Changing a nanobody against a phosphopantetheine-binding protein

The starting design is a 125-residue nanobody lying across a mostly helical face of a phosphopantetheine-binding protein from Actinomycetes. All structures and binding effects here are computed estimates, untested by experiment.

Target: MLKITEVRAAVVAEIEALLLEEDEDTAQVRGTARLHDIGLNSLMLARLIVQLEGVVGGDPFVAGLAEIADVRTVDDLVAAYERVAGALGVPVGSPS

Starting nanobody: QVQLQESGGGTVQPGGSLKLSCSAAPELASSILSMGWFRQAPGQEREFVAGILVRYGYPYYADSVKGRFTISRDNAMNAVYLQMNSVKAEDTAVYYCAALVVDRRGGKTGAEDYWGQGTQVTVSS

This is the structural model for those sequences.
């Protein structure tokens, strides 16, 4: 299970791995970069989502925590998965 | 192996319309994560045209075709269609269907890209 603070690094790492597999430049992977501008077509995005579901422990779009239509940049994707990581961690630290 | 069947290519006048189809075997519907279209003109790199995230039904388009092309999927989720409207000379290319399919061979889960043979679209007067 990934902590919220680890989500950004995991998202960026998975994007870089996909771009390297496609022999694409990874220097442009910044939070404000649009996903299609850095070379993520819909096939790569589908693969990325499946990989992130396995790493983070959930799918924010199926869970209704984010809308896929609102995801345009790396930051948008990070925010979506931070919501999943946050939801999974909610019961931590408050037993009675 | 997954086989993708493409159809609908041909010659069309500038400003005209053409519809491309691509299908996989119906039993693969639950294994397909994404389907879409790429194109390659002579002397150019292959480029993304349009695709759909099958699980969510959400379409994506290259900027060059946005507003002119529409991608859709059938209810069985094993086929996609590319409606090409207001076509331009620069749309002339070989169009390739592609699919991302879950690979469960060997008891491990992965995903593999599969490609069609390509269908020629020619925009000419």
């Amino acid at each position: 299970m990934l902590k919220i603070t680890e989500v950004r690094a995991a998202v960026v790492a998975e994007i870089e791995a996909l771009l390297l597999e496609e022999d694409e430049d990874t220097a442009q992977v910044r939070g404000t970069a649009r996903l299609h501008d850095i070379g993520l077509n819909s096939l790569m995005l589908a693969r990325l989502i499946v990989q992130l579901e396995g790493v983070v422990g959930g799918d924010p779009f199926v869970a209704g925590l984010a809308e896929i239509a609102d995801v345009r940049t790396v930051d948008d994707l990070v925010a979506a998965y931070e919501r999943v990581a946050g939801a999974l961690g909610v019961p931590v630290g408050s037993p009675s | 192996q997954v086989q993708l069947q493409e159809s609908g290519g041909g010659t069309v006048q500038p400003g005209g319309s053409l519809k491309l189809s691509c299908s996989a075997a119906p039993e693969l519907a639950s294994s397909i994560l994404s389907m879409g279209w790429f194109r390659q003109a002579p002397g150019q790199e292959r480029e993304f045209v349009a695709g759909i995230l099958v699980r969510y039904g959400y379409p994506y388009y290259a900027d060059s075709v946005k507003g002119r092309f529409t991608i859709s999927r059938d209810n069985a989720m094993n086929a996609v269609y590319l409606q090409m409207n207001s076509v331009k000379a620069e749309d002339t290319a070989v169009y390739y269907c592609a699919a991302l399919v879950v690979d469960r061979r060997g008891g491990k889960t992965g995903a593999e890209d599969y490609w069609g043979q390509g269908t020629q679209v020619t925009v000419s007067s």

Numbering runs sequentially along each chain, without an antibody scheme. In CDR2, the binder's Leu53, Tyr56, Tyr58 and Tyr60 cover a largely nonpolar patch around the target's Leu45, Phe61 and Ile68, while its Arg55 pairs with target Glu53 and Asp59. CDR1 reaches target Leu43 and Val50, and CDR3 meets target Ala46 and Arg47. Framework Phe38 and Phe48 sit over target Asn41, and framework Asp63 hydrogen bonds to target His36.

Each variant is built on and compared with the baseline, meaning the best design so far.

1. G51I+D113E. Binder Gly51 grazes target Ser42, and Asp113 forms a salt bridge with target Arg47. For this variant, predicted affinity relative to the baseline falls sharply. No reliable binding pose emerges. Glutamate keeps the charge, so I suspect the branched isoleucine in a space fitted to glycine, though this pair cannot separate the two.

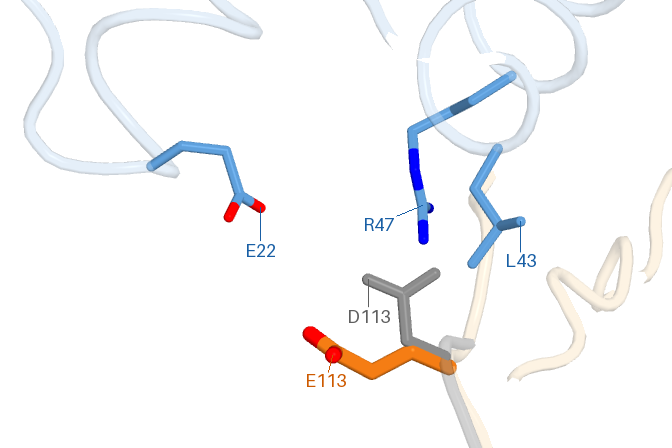
D113E laid onto the baseline pose near target Glu22, Leu43 and Arg47, with the old side chain gray, the new one orange and target residues blue. Each close-up shows one of several predicted models, with close polar atoms joined by dashes; the text goes by what most predictions agree on, which may be fewer bonds.

2. L53I+Y56D. Binder Leu53 rests on target Ser42, Leu45, Ala46 and Ile68, while Tyr56 lies against target Phe61 and Ile68 and hydrogen bonds to Asp59. The way I see it, the pair is a non-event for predicted binding, so the baseline stays. Ile53 keeps only Leu45 and Ile68, and Asp56 keeps Ile68 but sits near the target's like-charged Glu67. The binder's Arg55 also loses target Glu53. The contacts don't explain why this costs so little.

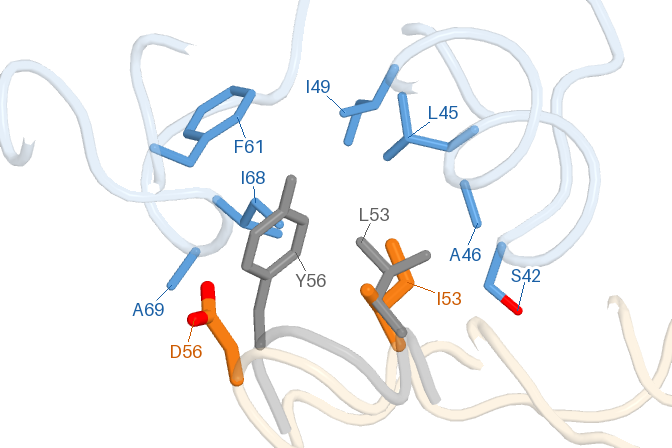
L53I+Y56D with target Leu45, Phe61 and Ile68.

3. L53T+R55D. Along with binder Leu53 on its nonpolar patch, this replaces Arg55, which bridges target Glu53 and Asp59. The prediction: a much worse binder. The model cannot place it with confidence. Aspartate would face two acids, and threonine offers less nonpolar surface than leucine, so either change could be responsible.

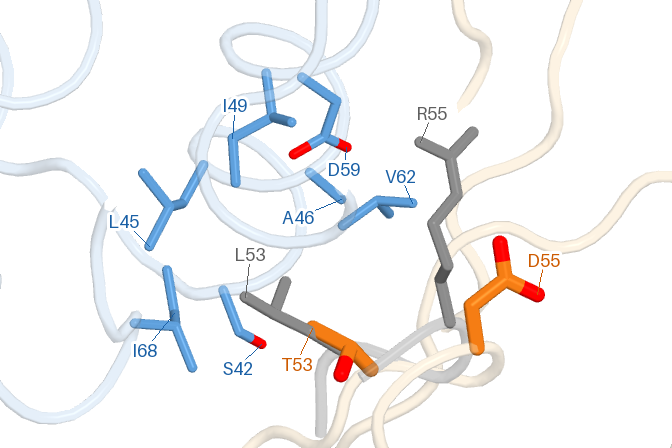
L53T+R55D laid onto the baseline pose near target Leu45, Ala46, Asp59 and Ile68.

4. Y58M. Binder Tyr58 leans on target Ile68 and Ala69. Predicted affinity rises, and this variant becomes the baseline. Met58 touches only Ala69, so extra contact is not the explanation. This nonpolar spot may prefer a side chain without tyrosine's hydroxyl.

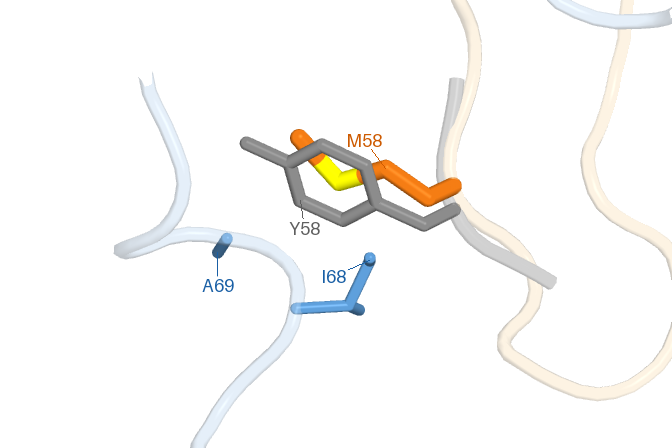
Y58M beside target Ile68 and Ala69.

5. G110T+E112L. In the binder's CDR3, Gly110 just brushes target Val50, and Glu112 does the same to target Arg47. As I read the model, these changes make no real difference to binding, and they are dropped. Neither new side chain holds a steady contact with the target, which suggests both positions are peripheral.

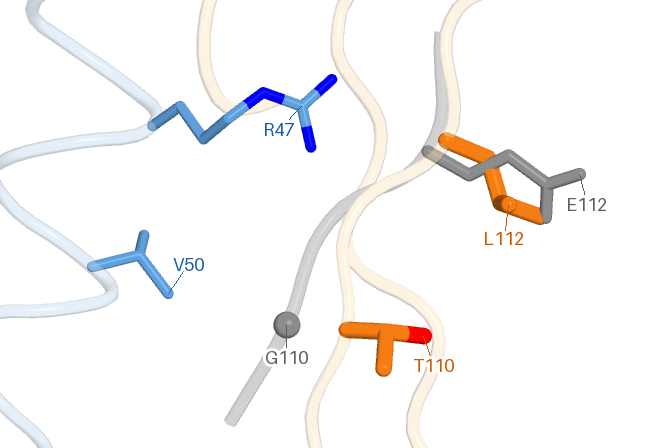
G110T+E112L near target Arg47 and Val50.

6. G51S. Binder Gly51, in faint contact with target Ser42, changes alone this time. The computed result: a far worse binder. As with isoleucine, there is no convincing pose. Since even serine is not tolerated, the position probably has no room for a side chain, or needs a backbone shape that favors glycine.

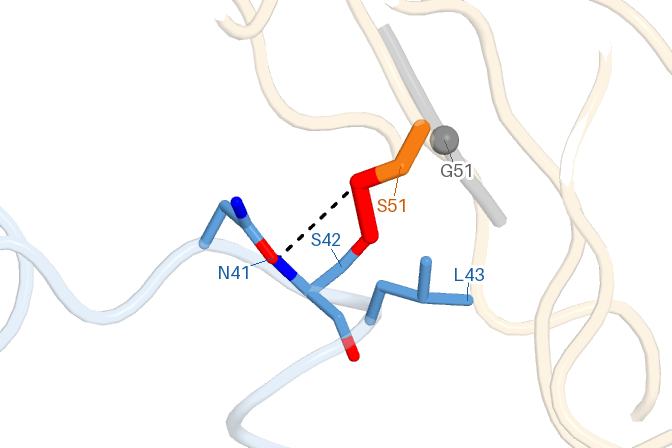
G51S beside target Asn41, Ser42 and Leu43.

7. I52S+Y60A. Binder Ile52 hardly reaches target Ser42, whereas Tyr60 covers both Ser42 and Leu45. Expected affinity drops steeply against the baseline. The variant has no dependable pose. Removing the ring probably uncovers that part of the target, but serine at 52 might also loosen the binder's own CDR2, and the effects are not separable.

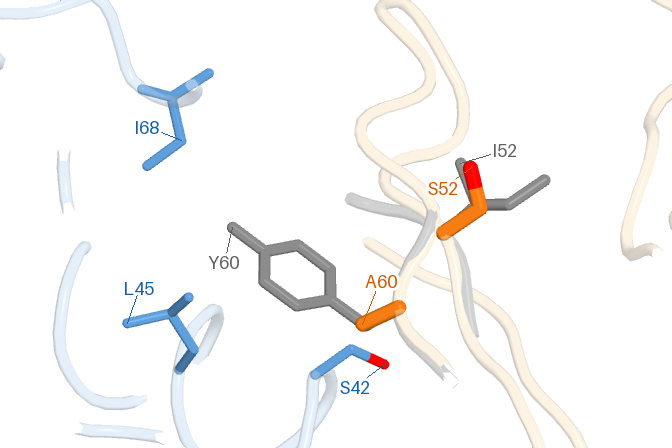
I52S+Y60A laid onto the baseline pose near target Ser42, Leu45 and Ile68.

8. A111M. Binder Ala111 meets target Arg47 through a backbone hydrogen bond. To my eye, this is a large gain for predicted binding, and it carries forward. Met111 lies against target Arg47 and Val50, where its long, flexible side chain likely covers nonpolar surface beyond alanine's reach. Farther away, binder Tyr60 picks up target Asn41 and a hydrogen bond to the His36 backbone, and binder Asp63 pairs with target Arg34. The whole nanobody may be seating differently.

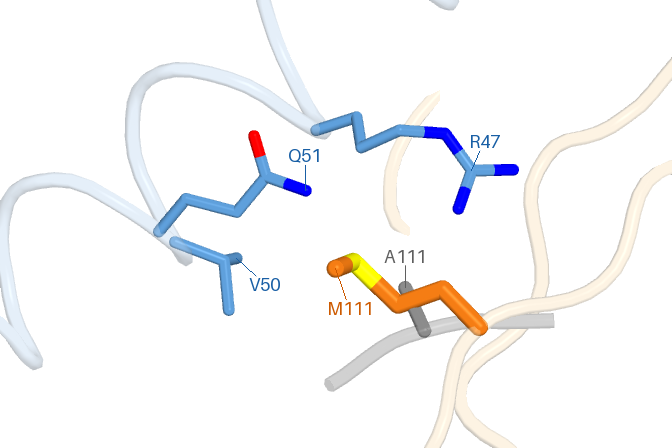
A111M with target Arg47, Val50 and Gln51.

9. L33A+M58F. Binder Leu33 now only skims target Ala46 and Val50, and Met58 currently contacts both Ile68 and Ala69 on the target. The prediction: a better binder, and the new baseline. Phe58 covers the same two residues, while Ala33 just grazes Ala46. In the binder's CDR3, Val102 gains target Val50 and Arg104 forms a salt bridge with target Glu53. The ring may fit better, or the smaller alanine may let CDR3 approach; neither change can claim the credit alone.

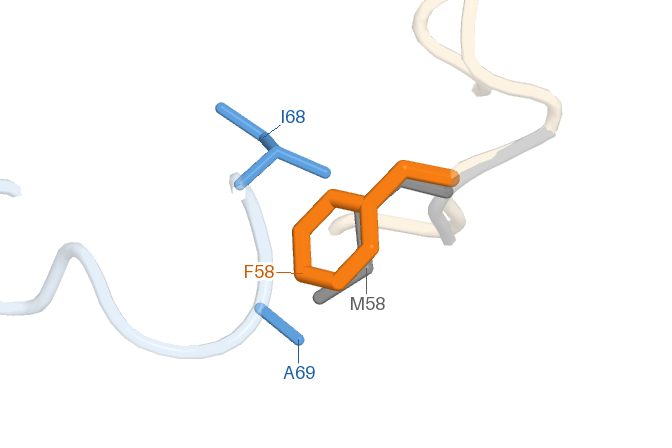
M58F against target Ile68 and Ala69.

10. T109L. Binder Thr109 makes glancing contact with target Val50. Predicted affinity stays level, so the change is not kept. Leu109 does settle onto Val50, but binder Val102 and Met111 already cover that residue, perhaps leaving little to gain.

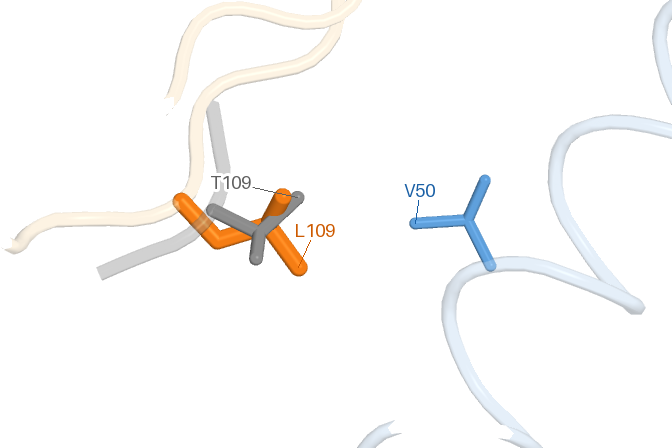
T109L next to target Val50.

11. F58L. Binder Phe58 sits on target Ile68 and Ala69. I read this change as a loss for modeled binding. Leu58 reaches both residues, but binder Tyr56 loses its packing against target Ile49 and Asp59, and binder Tyr60 loses the hydrogen bond it now makes to the target's Leu40 backbone. Phenylalanine may brace the surrounding loop better than branched leucine can, so being nonpolar is apparently only part of the job.

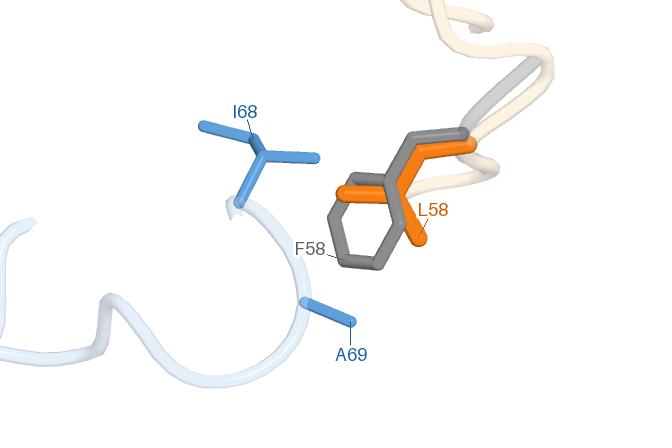
F58L beside target Ile68 and Ala69.

12. S34W+A99G. Binder Ser34 hydrogen bonds to target Ser42 and touches Leu43, which binder Ala99 also brushes. The computed result: no change in binding, and the baseline stands. Trp34 keeps a hydrogen bond to Ser42 and spreads over Ser42, Leu43 and Ala46, while Gly99 has no steady contact. Binder Phe38, Leu53 and Tyr60 each give up an interaction, so the added bulk may simply trade one set of contacts for another.

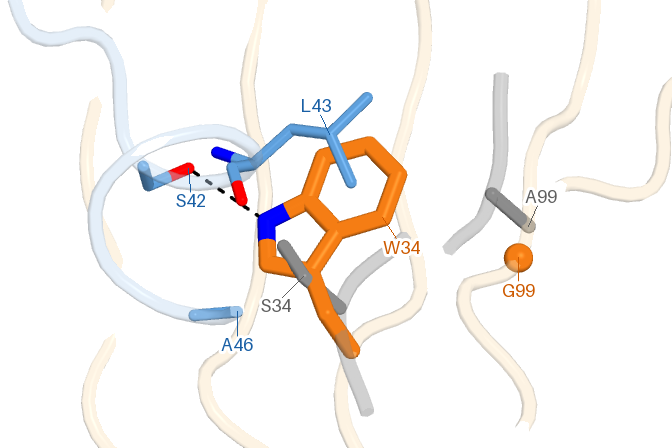
S34W+A99G with target Ser42, Leu43 and Ala46.

13. Y60R. Binder Tyr60 hydrogen bonds to the target's Leu40 backbone and rests on Asn41, Ser42 and Leu45. For this variant, predicted affinity falls. Arg60 preserves the hydrogen bond and the Ser42 and Leu45 contacts but loses Asn41, and binder Asp63 no longer pairs with target Arg34. A flat ring seems to fill this spot better than a flexible, charged chain.

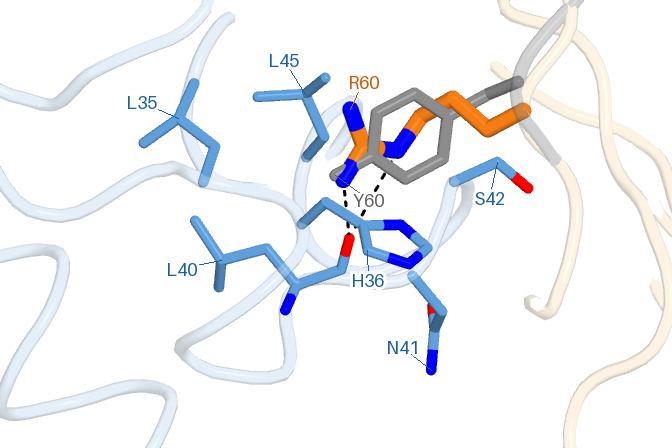
Y60R among target Leu40, Asn41, Ser42 and Leu45.

14. Y56R. Binder Tyr56 now nestles among target Ile49, Asp59, Phe61 and Ile68, with a hydrogen bond to Asp59. The way I see it, this is a heavy loss for predicted binding. Arg56 retains only Phe61 and Ile68, and neighboring Arg55 loses its salt bridge to target Asp59. Since aspartate was tolerated in variant 2, in a different setting, charge as such is an incomplete explanation. A second long cation may be disturbing Arg55.

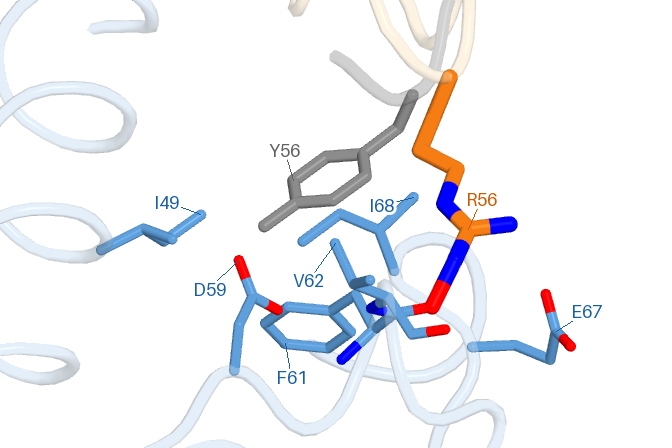
Y56R among target Ile49, Asp59, Phe61 and Ile68.

15. R104Q. Binder Arg104 forms a salt bridge with target Glu53. The prediction: essentially unchanged binding, so arginine stays. Gln104 makes no lasting target contact. The bridge probably adds little, perhaps because water competes for it and binder Arg55 already pairs with the same glutamate.

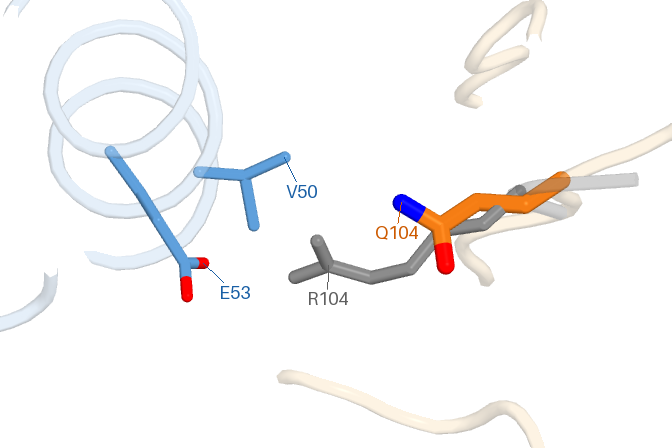
R104Q near target Val50 and Glu53.

16. A99G. Binder Ala99, at the fringe of target Leu43, now changes by itself. Expected affinity holds level with the baseline, which is retained. Gly99 still skims Leu43, so the methyl group seems dispensable. This also suggests that the tryptophan in variant 12 was roughly neutral by itself.

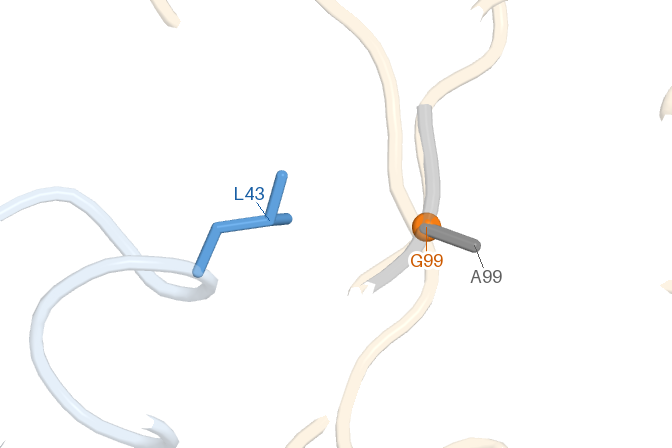
A99G beside target Leu43.

17. S34A. This removes the hydroxyl from binder Ser34, which hydrogen bonds to target Ser42 and contacts Leu43. I count it as a loss for predicted binding. Ala34 keeps Leu43 but not the hydrogen bond. Binder Tyr60 also lets go of target Leu40 and Asn41, and binder Asp63 of target Arg34. Serine and tryptophan both bond to Ser42 and fare alike, so that bond probably matters more than side-chain size.

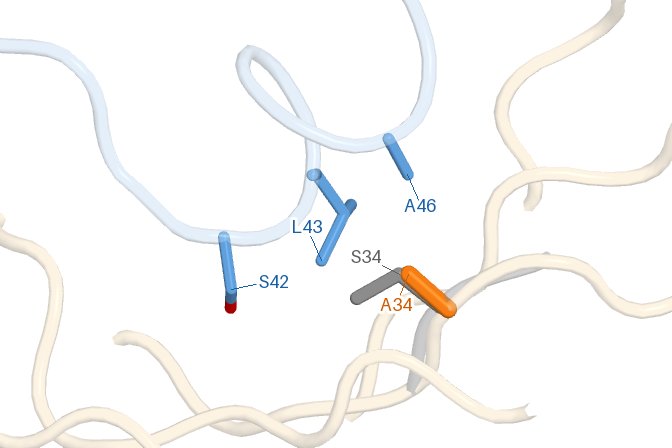
S34A with target Ser42, Leu43 and Ala46.

18. L100D. Binder Leu100 presses against target Ala46 and Arg47. The computed result: a much worse binder. No trustworthy pose is found. An acid near arginine sounds attractive, but leucine likely covers alanine and the nonpolar stem of arginine, and burying a carboxylate there would cost it its surrounding water.

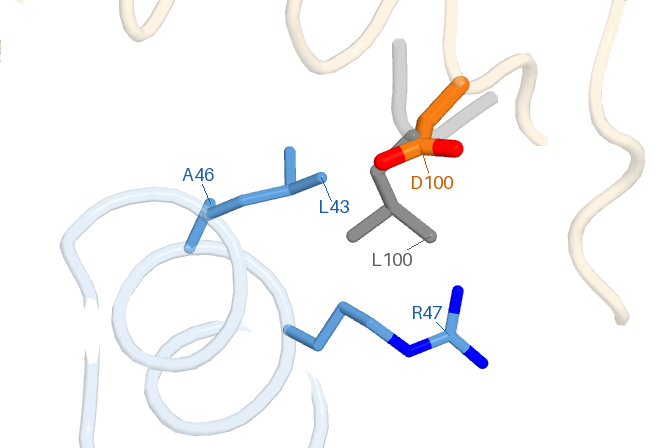
L100D near target Leu43, Ala46 and Arg47.

19. Y56L. Binder Tyr56 again starts in contact with target Ile49, Asp59, Phe61 and Ile68. Predicted affinity falls relative to the baseline. Leu56 keeps Phe61 and Ile68 but loses Ile49 and the Asp59 hydrogen bond. Binder Leu53, Arg55 and Tyr60 each shed a contact, while Asp63 gains one with target His36. In this baseline, tyrosine's reach and hydroxyl seem useful together, although that leaves the tolerated aspartate of variant 2 unexplained.

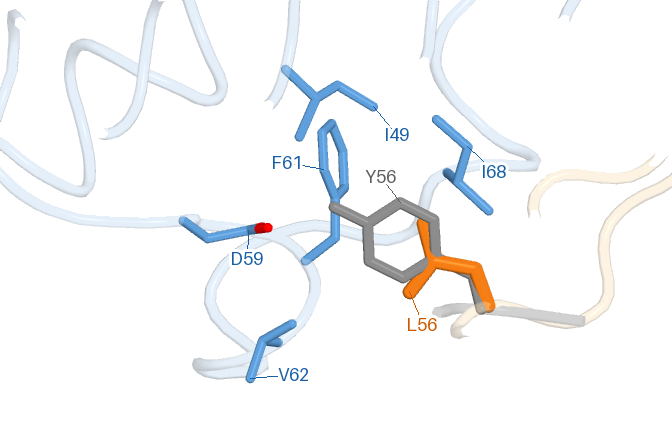
Y56L among target Ile49, Asp59, Phe61 and Ile68.

The best design overall is variant 9, which differs from the start by L33A+Y58F+A111M. It is predicted to bind far better than the starting nanobody, with a confidently modeled interface.

Final nanobody: QVQLQESGGGTVQPGGSLKLSCSAAPELASSIASMGWFRQAPGQEREFVAGILVRYGFPYYADSVKGRFTISRDNAMNAVYLQMNSVKAEDTAVYYCAALVVDRRGGKTGMEDYWGQGTQVTVSS

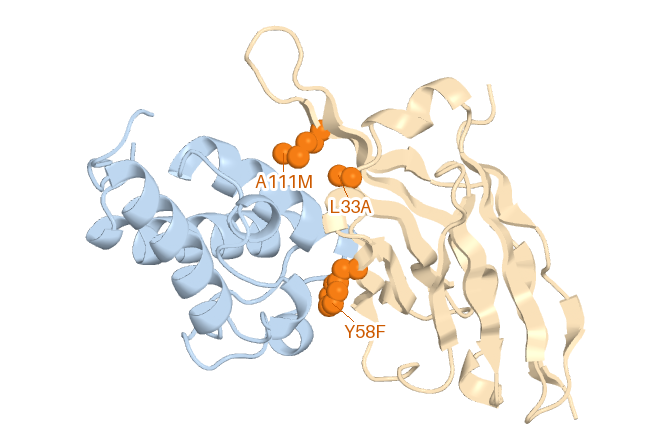
The whole final complex, with the target pale blue, the binder pale orange and the side chains that differ from the start as orange spheres.

For this target, the predictions favor nonpolar coverage of the helical face, held by a few polar contacts. In CDR3, that means a long nonpolar residue such as Met111 over target Arg47 and Val50, with Leu100 on target Ala46 and Arg47. In CDR2, they favor Phe58 on target Ile68 and Ala69, Tyr60 over target Ser42 and Leu45, and, in the final setting, Tyr56 between target Phe61 and Asp59. Binder position 34 appears to need a hydrogen bond to target Ser42. A nonpolar residue at binder position 53 and Arg55 facing the target's acids look sensible, though neither was changed alone.

The predictions argue against adding a side chain at binder Gly51, putting an acid at 100, using arginine at 56 or 60, or using leucine at 56 or 58. Binder positions 99, 104, 109, 110 and 112 tolerate the changes tried, and adding or removing a contact there hardly moves predicted binding.